Engineer: The target is a bacterial cupin domain-containing protein.

Target sequence: MTEHSADEYTTLDGSRVLELIRPEREGSRNLSLARAVIDAGRSTIRHRHRASEEVYYVLAGEGALEIGGAIEPVAPGDARLIPPGVEHRVTAIGAQPLVILCACSPPYRHDDTELTEPVRT

Starting binder: QREFSEEELEQLLEAYLRRFFSPAKVRAILGTGEGAIERALRRLERLERTRRDRRRLRRSVRFAEALLHHLQAQRRRRAQ

Here is the predicted structure of the unmutated complex.
């Protein structure tokens, strides 16, 4: 496994995202798929998608997933559904990065995504 | 690094334990306190040697132990 792919990018929260399936490249109609890596001890920025539902499937590592007002542990093999409009944030817990697949339907779009906490420096 | 509140850590531990124990047993473990949680995790760790999914179970027990450690640290800080 290579450490980096040419298509991987780093987000504002430091997580690394590789888009795997998207309409404009692979021609999907109803979904998108990405792989995200959150370094140990880091969190994504809390956000929501207005139209899309999202599935997180955990490939490696462990974490805490906040969905709405609830918080749940996640570990390899777990799948979690995040309904449209619901705030969520995931934190990598333990010594290893959290690696997740993120599926969105309708396909992920930046203009469908709203950050719900300040971006801090 | 995100810090979890005592309440959040308790919720995470409860959700973890419910994967392995009945609701009544989880209530009993949590109601008894941190020592009972530790004993429950040790029991799960011993069971790993007899299960086909033992590597997954071992990783999950280590994760739950980290949650318990954080909860204990938060409680010590509050007591000061």
């Amino acid at each position: 496994m290579t450490e980096h792919s040419a298509d991987e990018y780093t987000t504002l929260d430091g997580s690394r995202v590789l888009e795997l399936i998207r309409p404009e490249r692979e021609g999907s109609r109803n979904l998108s798929l990405a792989r995200a890596v959150i370094d140990a001890g880091r969190s994504t920025i809390r956000h929501r998608h207005r139209a899309s539902e999202e599935v997180y499937y955990v490939l490696a590592g462990e974490g805490a997933l906040e969905i709405g007002g609830a918080i749940e542990p996640v570990a390899p093999g777990d799948a979690r559904l995040i309904p449209p409009g619901v705030e969520h944030r995931v934190t990598a817990i333990g010594a290893q990065p959290l690696v997740i697949l993120c599926a969105c339907s309708p396909p992920y779009r930046h203009d469908d995504t709203e950050l719900t906490e300040p971006v801090r420096t | 690094q995100r810090e979890f509140s005592e309440e959040e850590l308790e919720q995470l531990l409860e959700a973890y334990l419910r994967r392995f124990f009945s609701p009544a047993k989880v209530r009993a473990i949590l109601g008894t306190g941190e020592g009972a949680i530790e004993r429950a995790l040790r029991r799960l760790e011993r069971l790993e040697r007899t299960r086909r999914d033992r590597r997954r179970l071992r990783r999950s027990v280590r994760f739950a132990e980290a949650l318990l450690h954080h909860l204990q640290a938060q409680r010590r800080r509050r007591a000061q």

Analyst: The structures and outcomes here are all computed by a structural model and remain unverified by measurement.

Engineer: The starting binder is our parent. Could I37V, in its third helix, give it a tighter hold on the target?

Analyst: The parent has no reliable placement on the target, so Ile37 has no known partner. The prediction is a looser hold, and the mutant is just as hard to place. Valine suits helices less well than isoleucine, but no contact explains the loss.

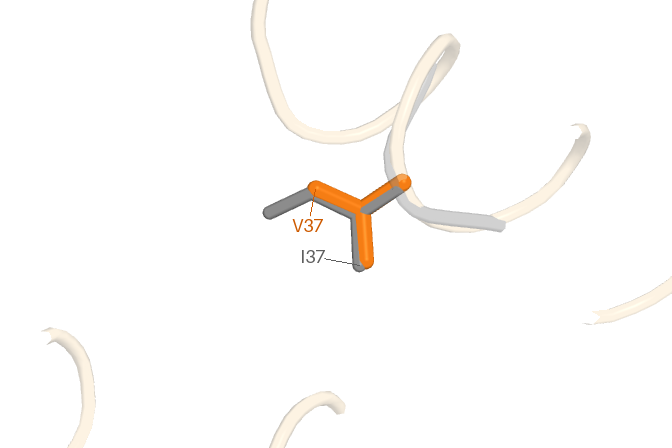
I37V, with the parent laid onto the mutant's pose and no target residue near enough to draw; close-ups show the old side chain in gray, the new in orange and target residues in blue. Dashes in these pictures mark polar contacts in a single prediction; the text counts only contacts that most of the models share.

Engineer: Does R59K, in the binder's fourth helix, make it stickier?

Analyst: Arg59 also lacks an assignable partner. The mutant is predicted to be about equally sticky. Lysine keeps the positive charge, and the docking stays uncertain.

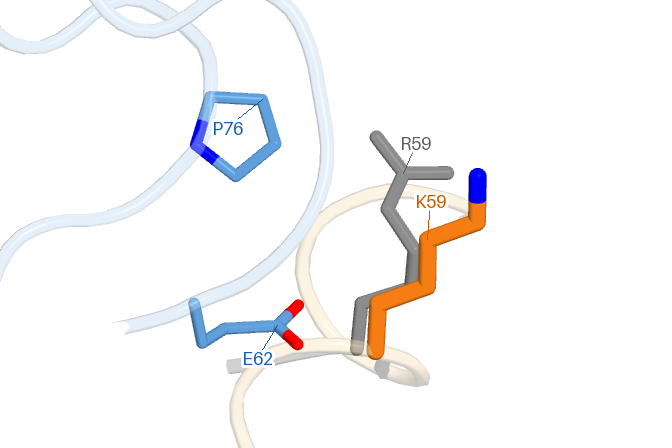
R59K, with target Glu62 and Pro76.

Engineer: If R2F were made in the binder's N-terminal loop, would binding suffer?

Analyst: Arg2's contacts are unresolved in this parent. Yes, predicted binding suffers. A charged side chain becomes an oily ring, but with neither version reliably docked, the cause is unclear.

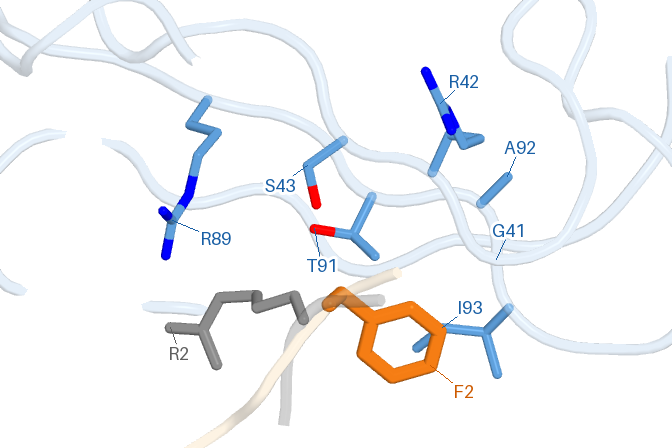
R2F, with target Arg42, Arg89, Thr91 and Ile93.

Engineer: Does A28E, in the binder's second helix, do anything to binding?

Analyst: Ala28 has no dependable position against the target. The mutation is neutral in the model. Glu28 makes no lasting target contact, and we keep the parent.

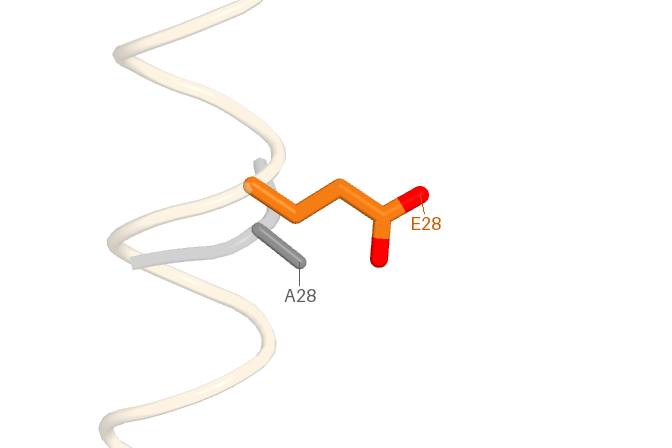
A28E, with no target residue near enough to draw.

Engineer: What verdict would you give Q1A, at the binder's very tip?

Analyst: Gln1's neighbours on the target are uncertain too. Neutral; predicted binding is flat. Trimming the side chain leaves the docking unresolved.

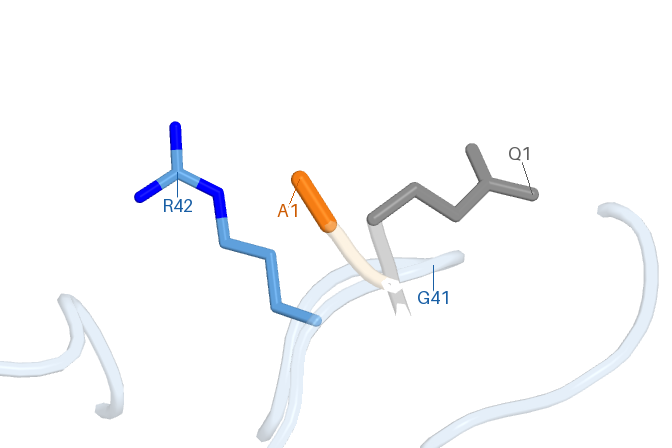
Q1A, with target Gly41 and Arg42.

Engineer: Claim: Q72E, in the fourth helix, makes a better binder than the parent. Agree or disagree?

Analyst: Gln72 has no established partner. Agree, it is predicted to bind far better, and it becomes the parent. The binder now has a defined pose, with its first and fourth helices against the target's strands and loops. Yet Glu72 itself makes no consistent contact, so the effect seems indirect. A negative charge might steady this arginine-rich helix.

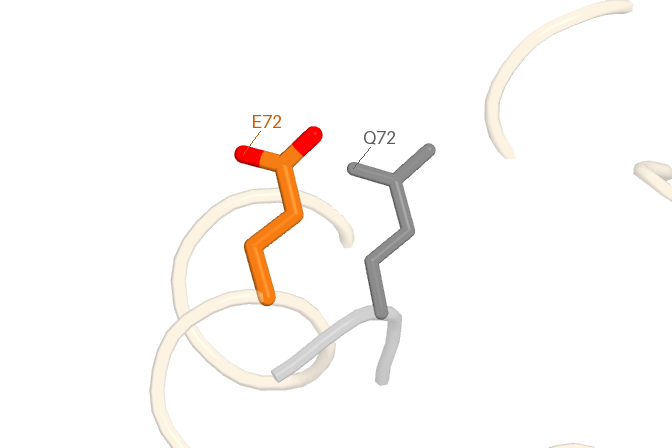
Q72E, with the earlier binder laid onto the mutant's pose and no target residue near enough to draw.

Engineer: Binder Phe63, also in the fourth helix, rests against target Glu62, Pro73 and Ile93. Could F63I give a tighter hold?

Analyst: No, the predicted hold is far looser. Ile63 touches target Pro73 and Ala75 but loses Glu62 and Ile93. In the binder's first helix, Tyr16 leaves target Pro73 and Ala75, and Arg19 loses its hydrogen bond to the Pro73 backbone. Binder Arg2 and Phe4 gain contacts with target Thr91 and Ile93, while binder Glu8 comes near the like-charged target Glu66. The broad ring probably seats both helices in a way that a branched side chain cannot.

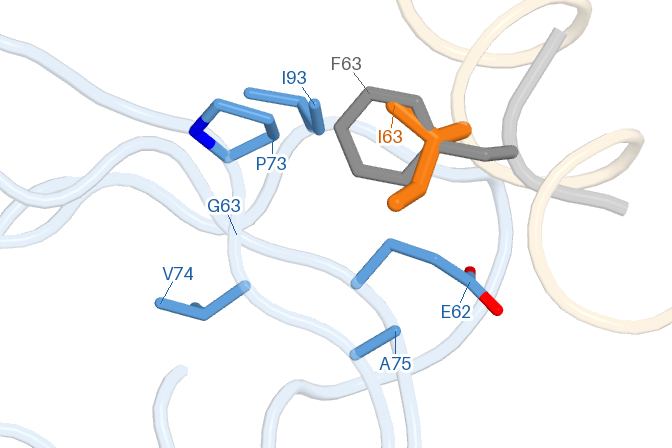
F63I, with target Glu62, Pro73, Ala75 and Ile93.

Engineer: Binder Ala66, a turn further along, lies against target Glu62 and Ile93 and shares a backbone hydrogen bond with Gly94. Does A66P make the binder stickier?

Analyst: No, less sticky in the prediction. Pro66 keeps those contacts, while binder Tyr16 loses target Ala75 and binder Phe4 gains Ile93. The contacts say little here. Proline lacks the backbone NH that a helix relies on, so strain is a plausible cause.

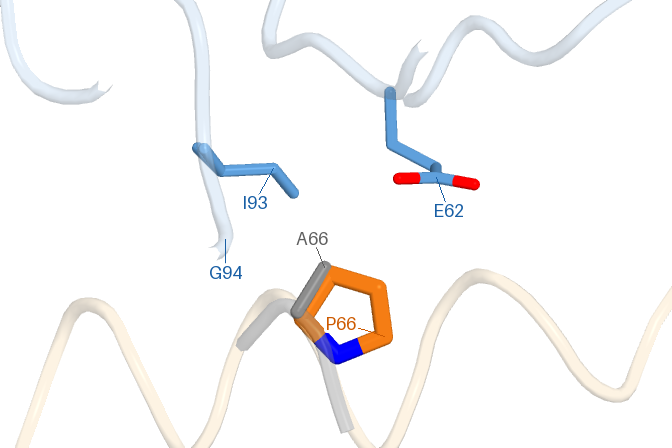
A66P, with target Glu62, Ile93 and Gly94.

Engineer: Binder Arg19 hydrogen-bonds to the backbone of target Pro73 and forms a salt bridge with Asp78, though it is also near Arg80. If R19E were made, would binding suffer?

Analyst: Yes, predicted binding suffers greatly. The binder adopts a different pose, where Glu19 pairs with target Arg89, touches Arg120 and sits near the like-charged Glu117. In the old pose, glutamate would likely repel Asp78 and could not donate the hydrogen bond, which may explain the move.

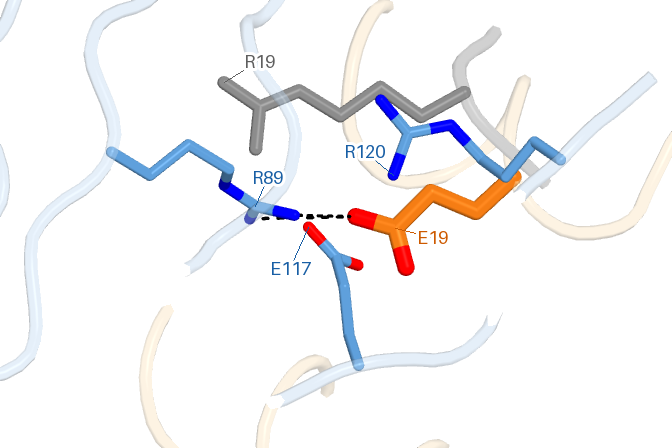
R19E, with the parent laid onto the mutant's pose and target Arg89, Glu117 and Arg120 drawn.

Engineer: In this parent, binder Gln1 touches target Arg42. Does Q1W do anything to binding?

Analyst: Yes, it sharply weakens predicted binding, and the docking becomes unreliable. Tryptophan may be too bulky beside that target loop. Alanine was neutral here, though in a parent with no settled pose.

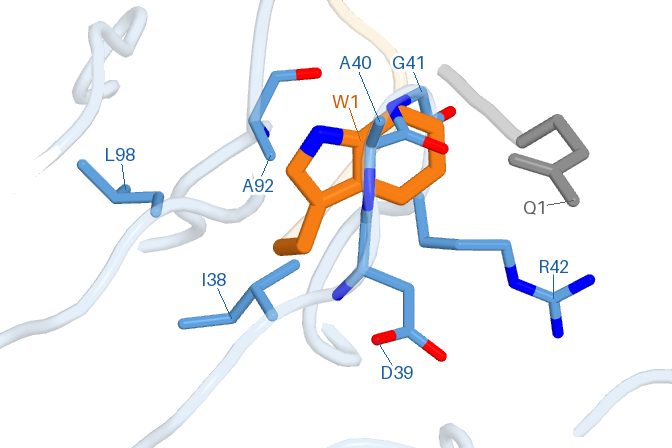
Q1W, laid onto the parent's pose, with target Ala40, Gly41, Arg42 and Ala92.

Engineer: Leu12, in the binder's first helix, nestles against target Ala64, Ile71, Glu72 and Pro73. What is your verdict on L12A?

Analyst: Unfavourable; predicted binding goes far down, and the model can no longer place the binder with confidence. Alanine is probably too short to cover this largely nonpolar patch on the strands.

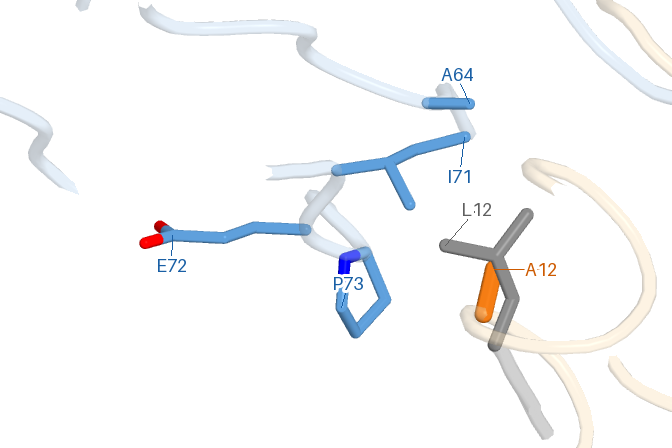
L12A, laid onto the parent's pose, with target Ala64, Ile71, Glu72 and Pro73.

Engineer: Take binder Phe63 again, against target Glu62, Pro73 and Ile93. Claim: F63Q binds better than the parent. Agree or disagree?

Analyst: Disagree; it is predicted to bind worse, though the loss is smaller than with isoleucine. Gln63 hydrogen-bonds to target Glu62 and the Val74 backbone and touches Ala75. Binder Arg2 gains target Gly41 and Thr91, and Phe4 gains Ile93. However, binder Tyr16 loses target Ala75, and Arg19 loses both its hydrogen bond and its salt bridge. The new polar bonds seem to compensate only partly for the ring.

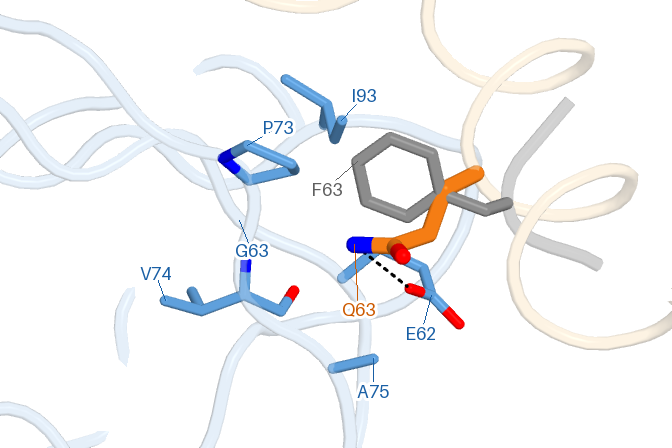
F63Q, with target Glu62, Pro73, Val74, Ala75 and Ile93.

Engineer: Could F63T, replacing that same ring and its contacts, give a tighter hold?

Analyst: No, a far looser one is predicted, with no trustworthy pose. Threonine is short and branched, so it probably offers neither the ring's surface nor glutamine's reach.

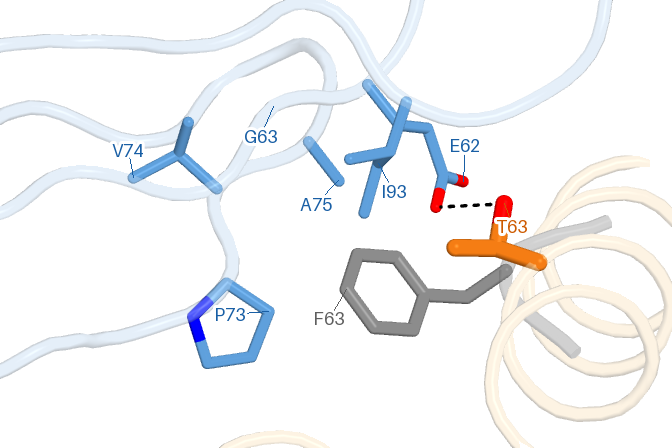
F63T, with target Glu62, Pro73 and Ile93.

Engineer: Does F63D make the binder stickier at that spot?

Analyst: No, much less sticky in the model, and the placement is again uncertain. Aspartate removes the ring and would bring a negative charge beside target Glu62. Repulsion may contribute, although uncharged threonine also loses heavily.

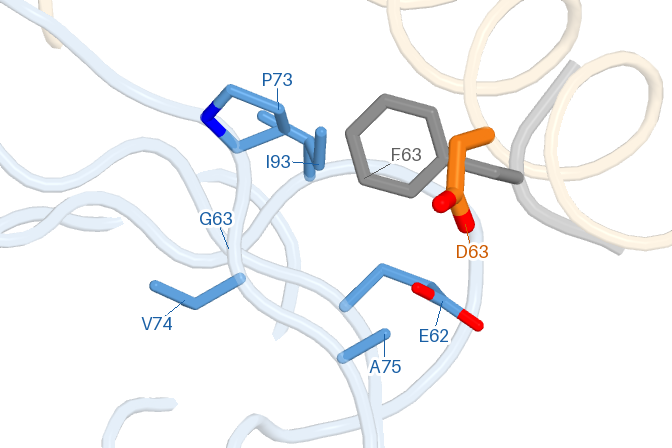
F63D, with target Glu62, Pro73 and Ile93.

Engineer: His69, in the binder's fourth helix, lies on target loop residues Gly94 and Ala95. If H69Y were made, would binding suffer?

Analyst: No, predicted binding improves, and the parent becomes Q72E+H69Y. Tyr69 touches the same residues. Glycine and alanine leave the loop's backbone accessible, and a larger ring may cover it better.

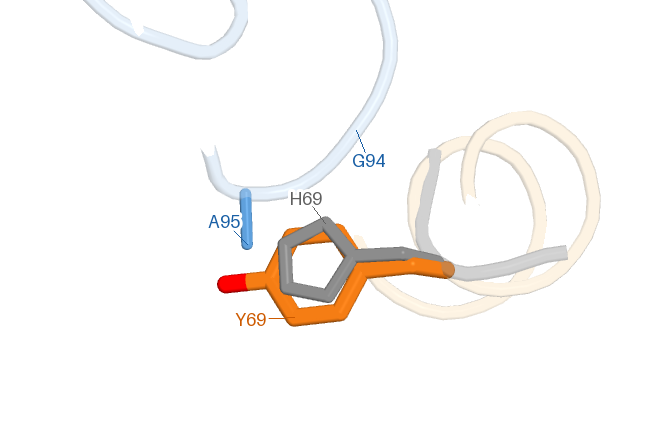
H69Y, with target Gly94 and Ala95.

Engineer: Binder Leu12 still sits on target Ala64, Ile71, Glu72 and Pro73. Does L12Y do anything to binding?

Analyst: Yes, it greatly weakens predicted binding, leaving no dependable pose. Tyrosine is probably too large and rigid for the space. Together with the alanine result, this suggests a site that needs something close to leucine's size and shape.

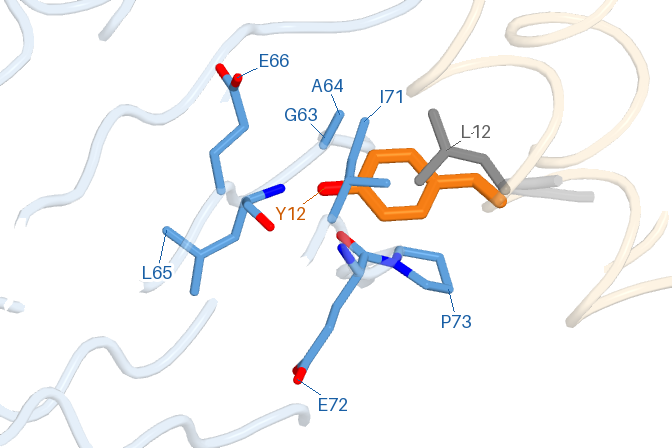
L12Y, laid onto the parent's pose, with target Ala64, Glu66, Ile71 and Pro73.

Engineer: Glu48, in the binder's third helix, has no lasting contact with the target. What verdict would you give E48A?

Analyst: Favourable; predicted binding goes up, so the parent is now Q72E+H69Y+E48A. Ala48 stays clear of the target too, and contacts don't account for the gain. Alanine favours helices, and removing an acid might suit this acid-rich target, but both ideas are conjecture.

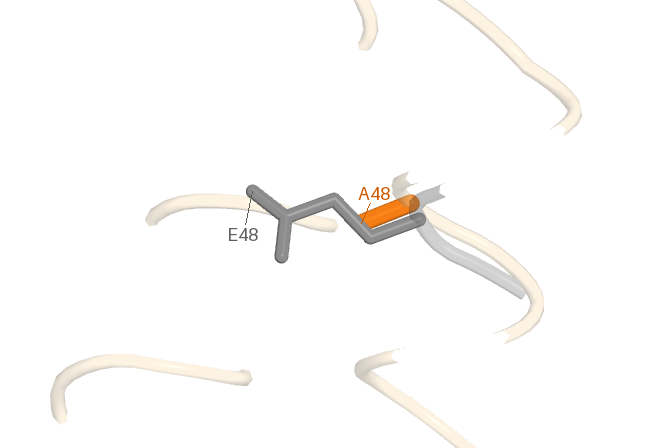
E48A, with no target residue near enough to draw.

Engineer: Arg62, in the binder's fourth helix, leans on target Glu62. Claim: R62K binds better than the parent. Agree or disagree?

Analyst: Disagree; it is predicted to be about equal, and the parent stays. Lys62 keeps that contact, although binder Ala66 loses its backbone hydrogen bond to target Gly94. Either long, positive side chain seems adequate here.

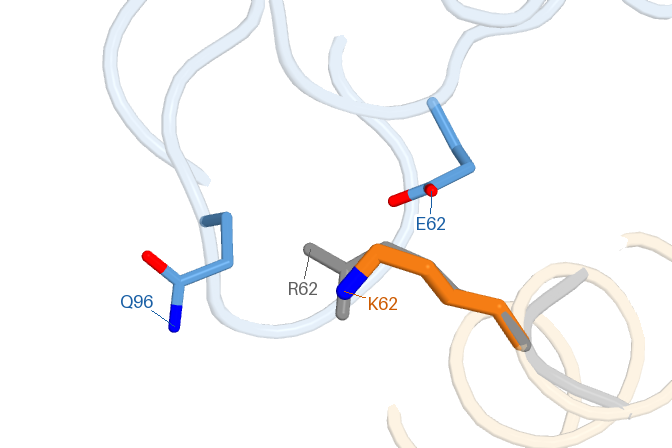
R62K, with target Glu62 and Gln96.

Engineer: Binder Val61, next door, makes no regular target contact. Could V61I give a tighter hold?

Analyst: No, the predicted hold stays similar, so we keep valine. Ile61 also stays off the target, where a little extra bulk probably matters little.

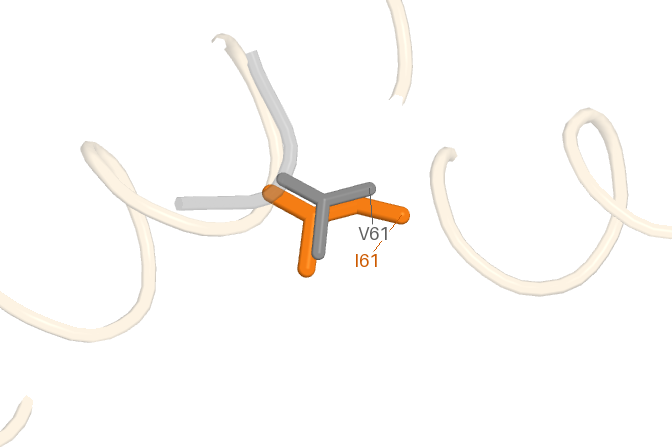
V61I, with no target residue near enough to draw.

Engineer: Which design comes out best overall?

Analyst: Q72E+H69Y+E48A. It is predicted to bind far better than the starting design, and its interface is modelled with confidence.

Final binder: QREFSEEELEQLLEAYLRRFFSPAKVRAILGTGEGAIERALRRLERLARTRRDRRRLRRSVRFAEALLYHLEAQRRRRAQ

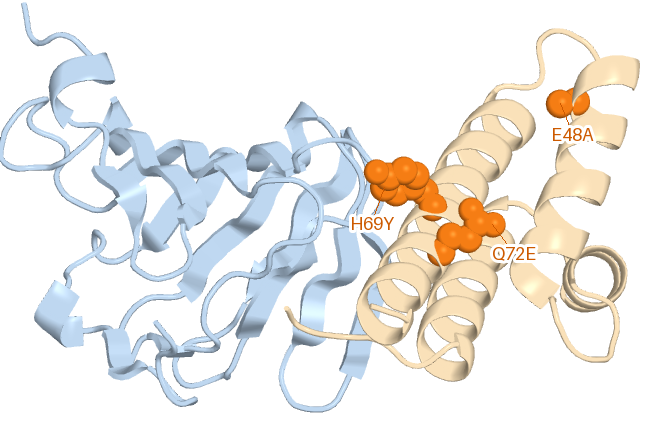
The whole final complex, with the target in pale blue, the binder in pale orange and the side chains that differ from the start as orange spheres.

Engineer: What does this target want from a binder?

Analyst: The predictions favour nonpolar cover around target Pro73 and Ile93. On the binder, that means leucine at 12 against target Ala64, Ile71 and Pro73, and phenylalanine at 63 spanning Pro73 and Ile93. They also favour arginine at binder position 19, reaching target Asp78 and the Pro73 backbone, alanine over proline at 66, and tyrosine over histidine at 69, on the target's Gly94 loop. Arginine or lysine serves at binder position 62.

Binder Phe4, Ala15, Tyr16, Leu67 and His70 add packing, though no mutant tests them, and Arg2 forms a salt bridge with target Glu66. Away from the interface, the model prefers binder Glu72 and Ala48, for reasons the contacts don't reveal.

The predictions argue against markedly shrinking or enlarging the binder's Leu12, giving up the ring at 63, reversing the charge at 19, putting proline at 66, or placing a bulky aromatic residue at the N-terminal tip.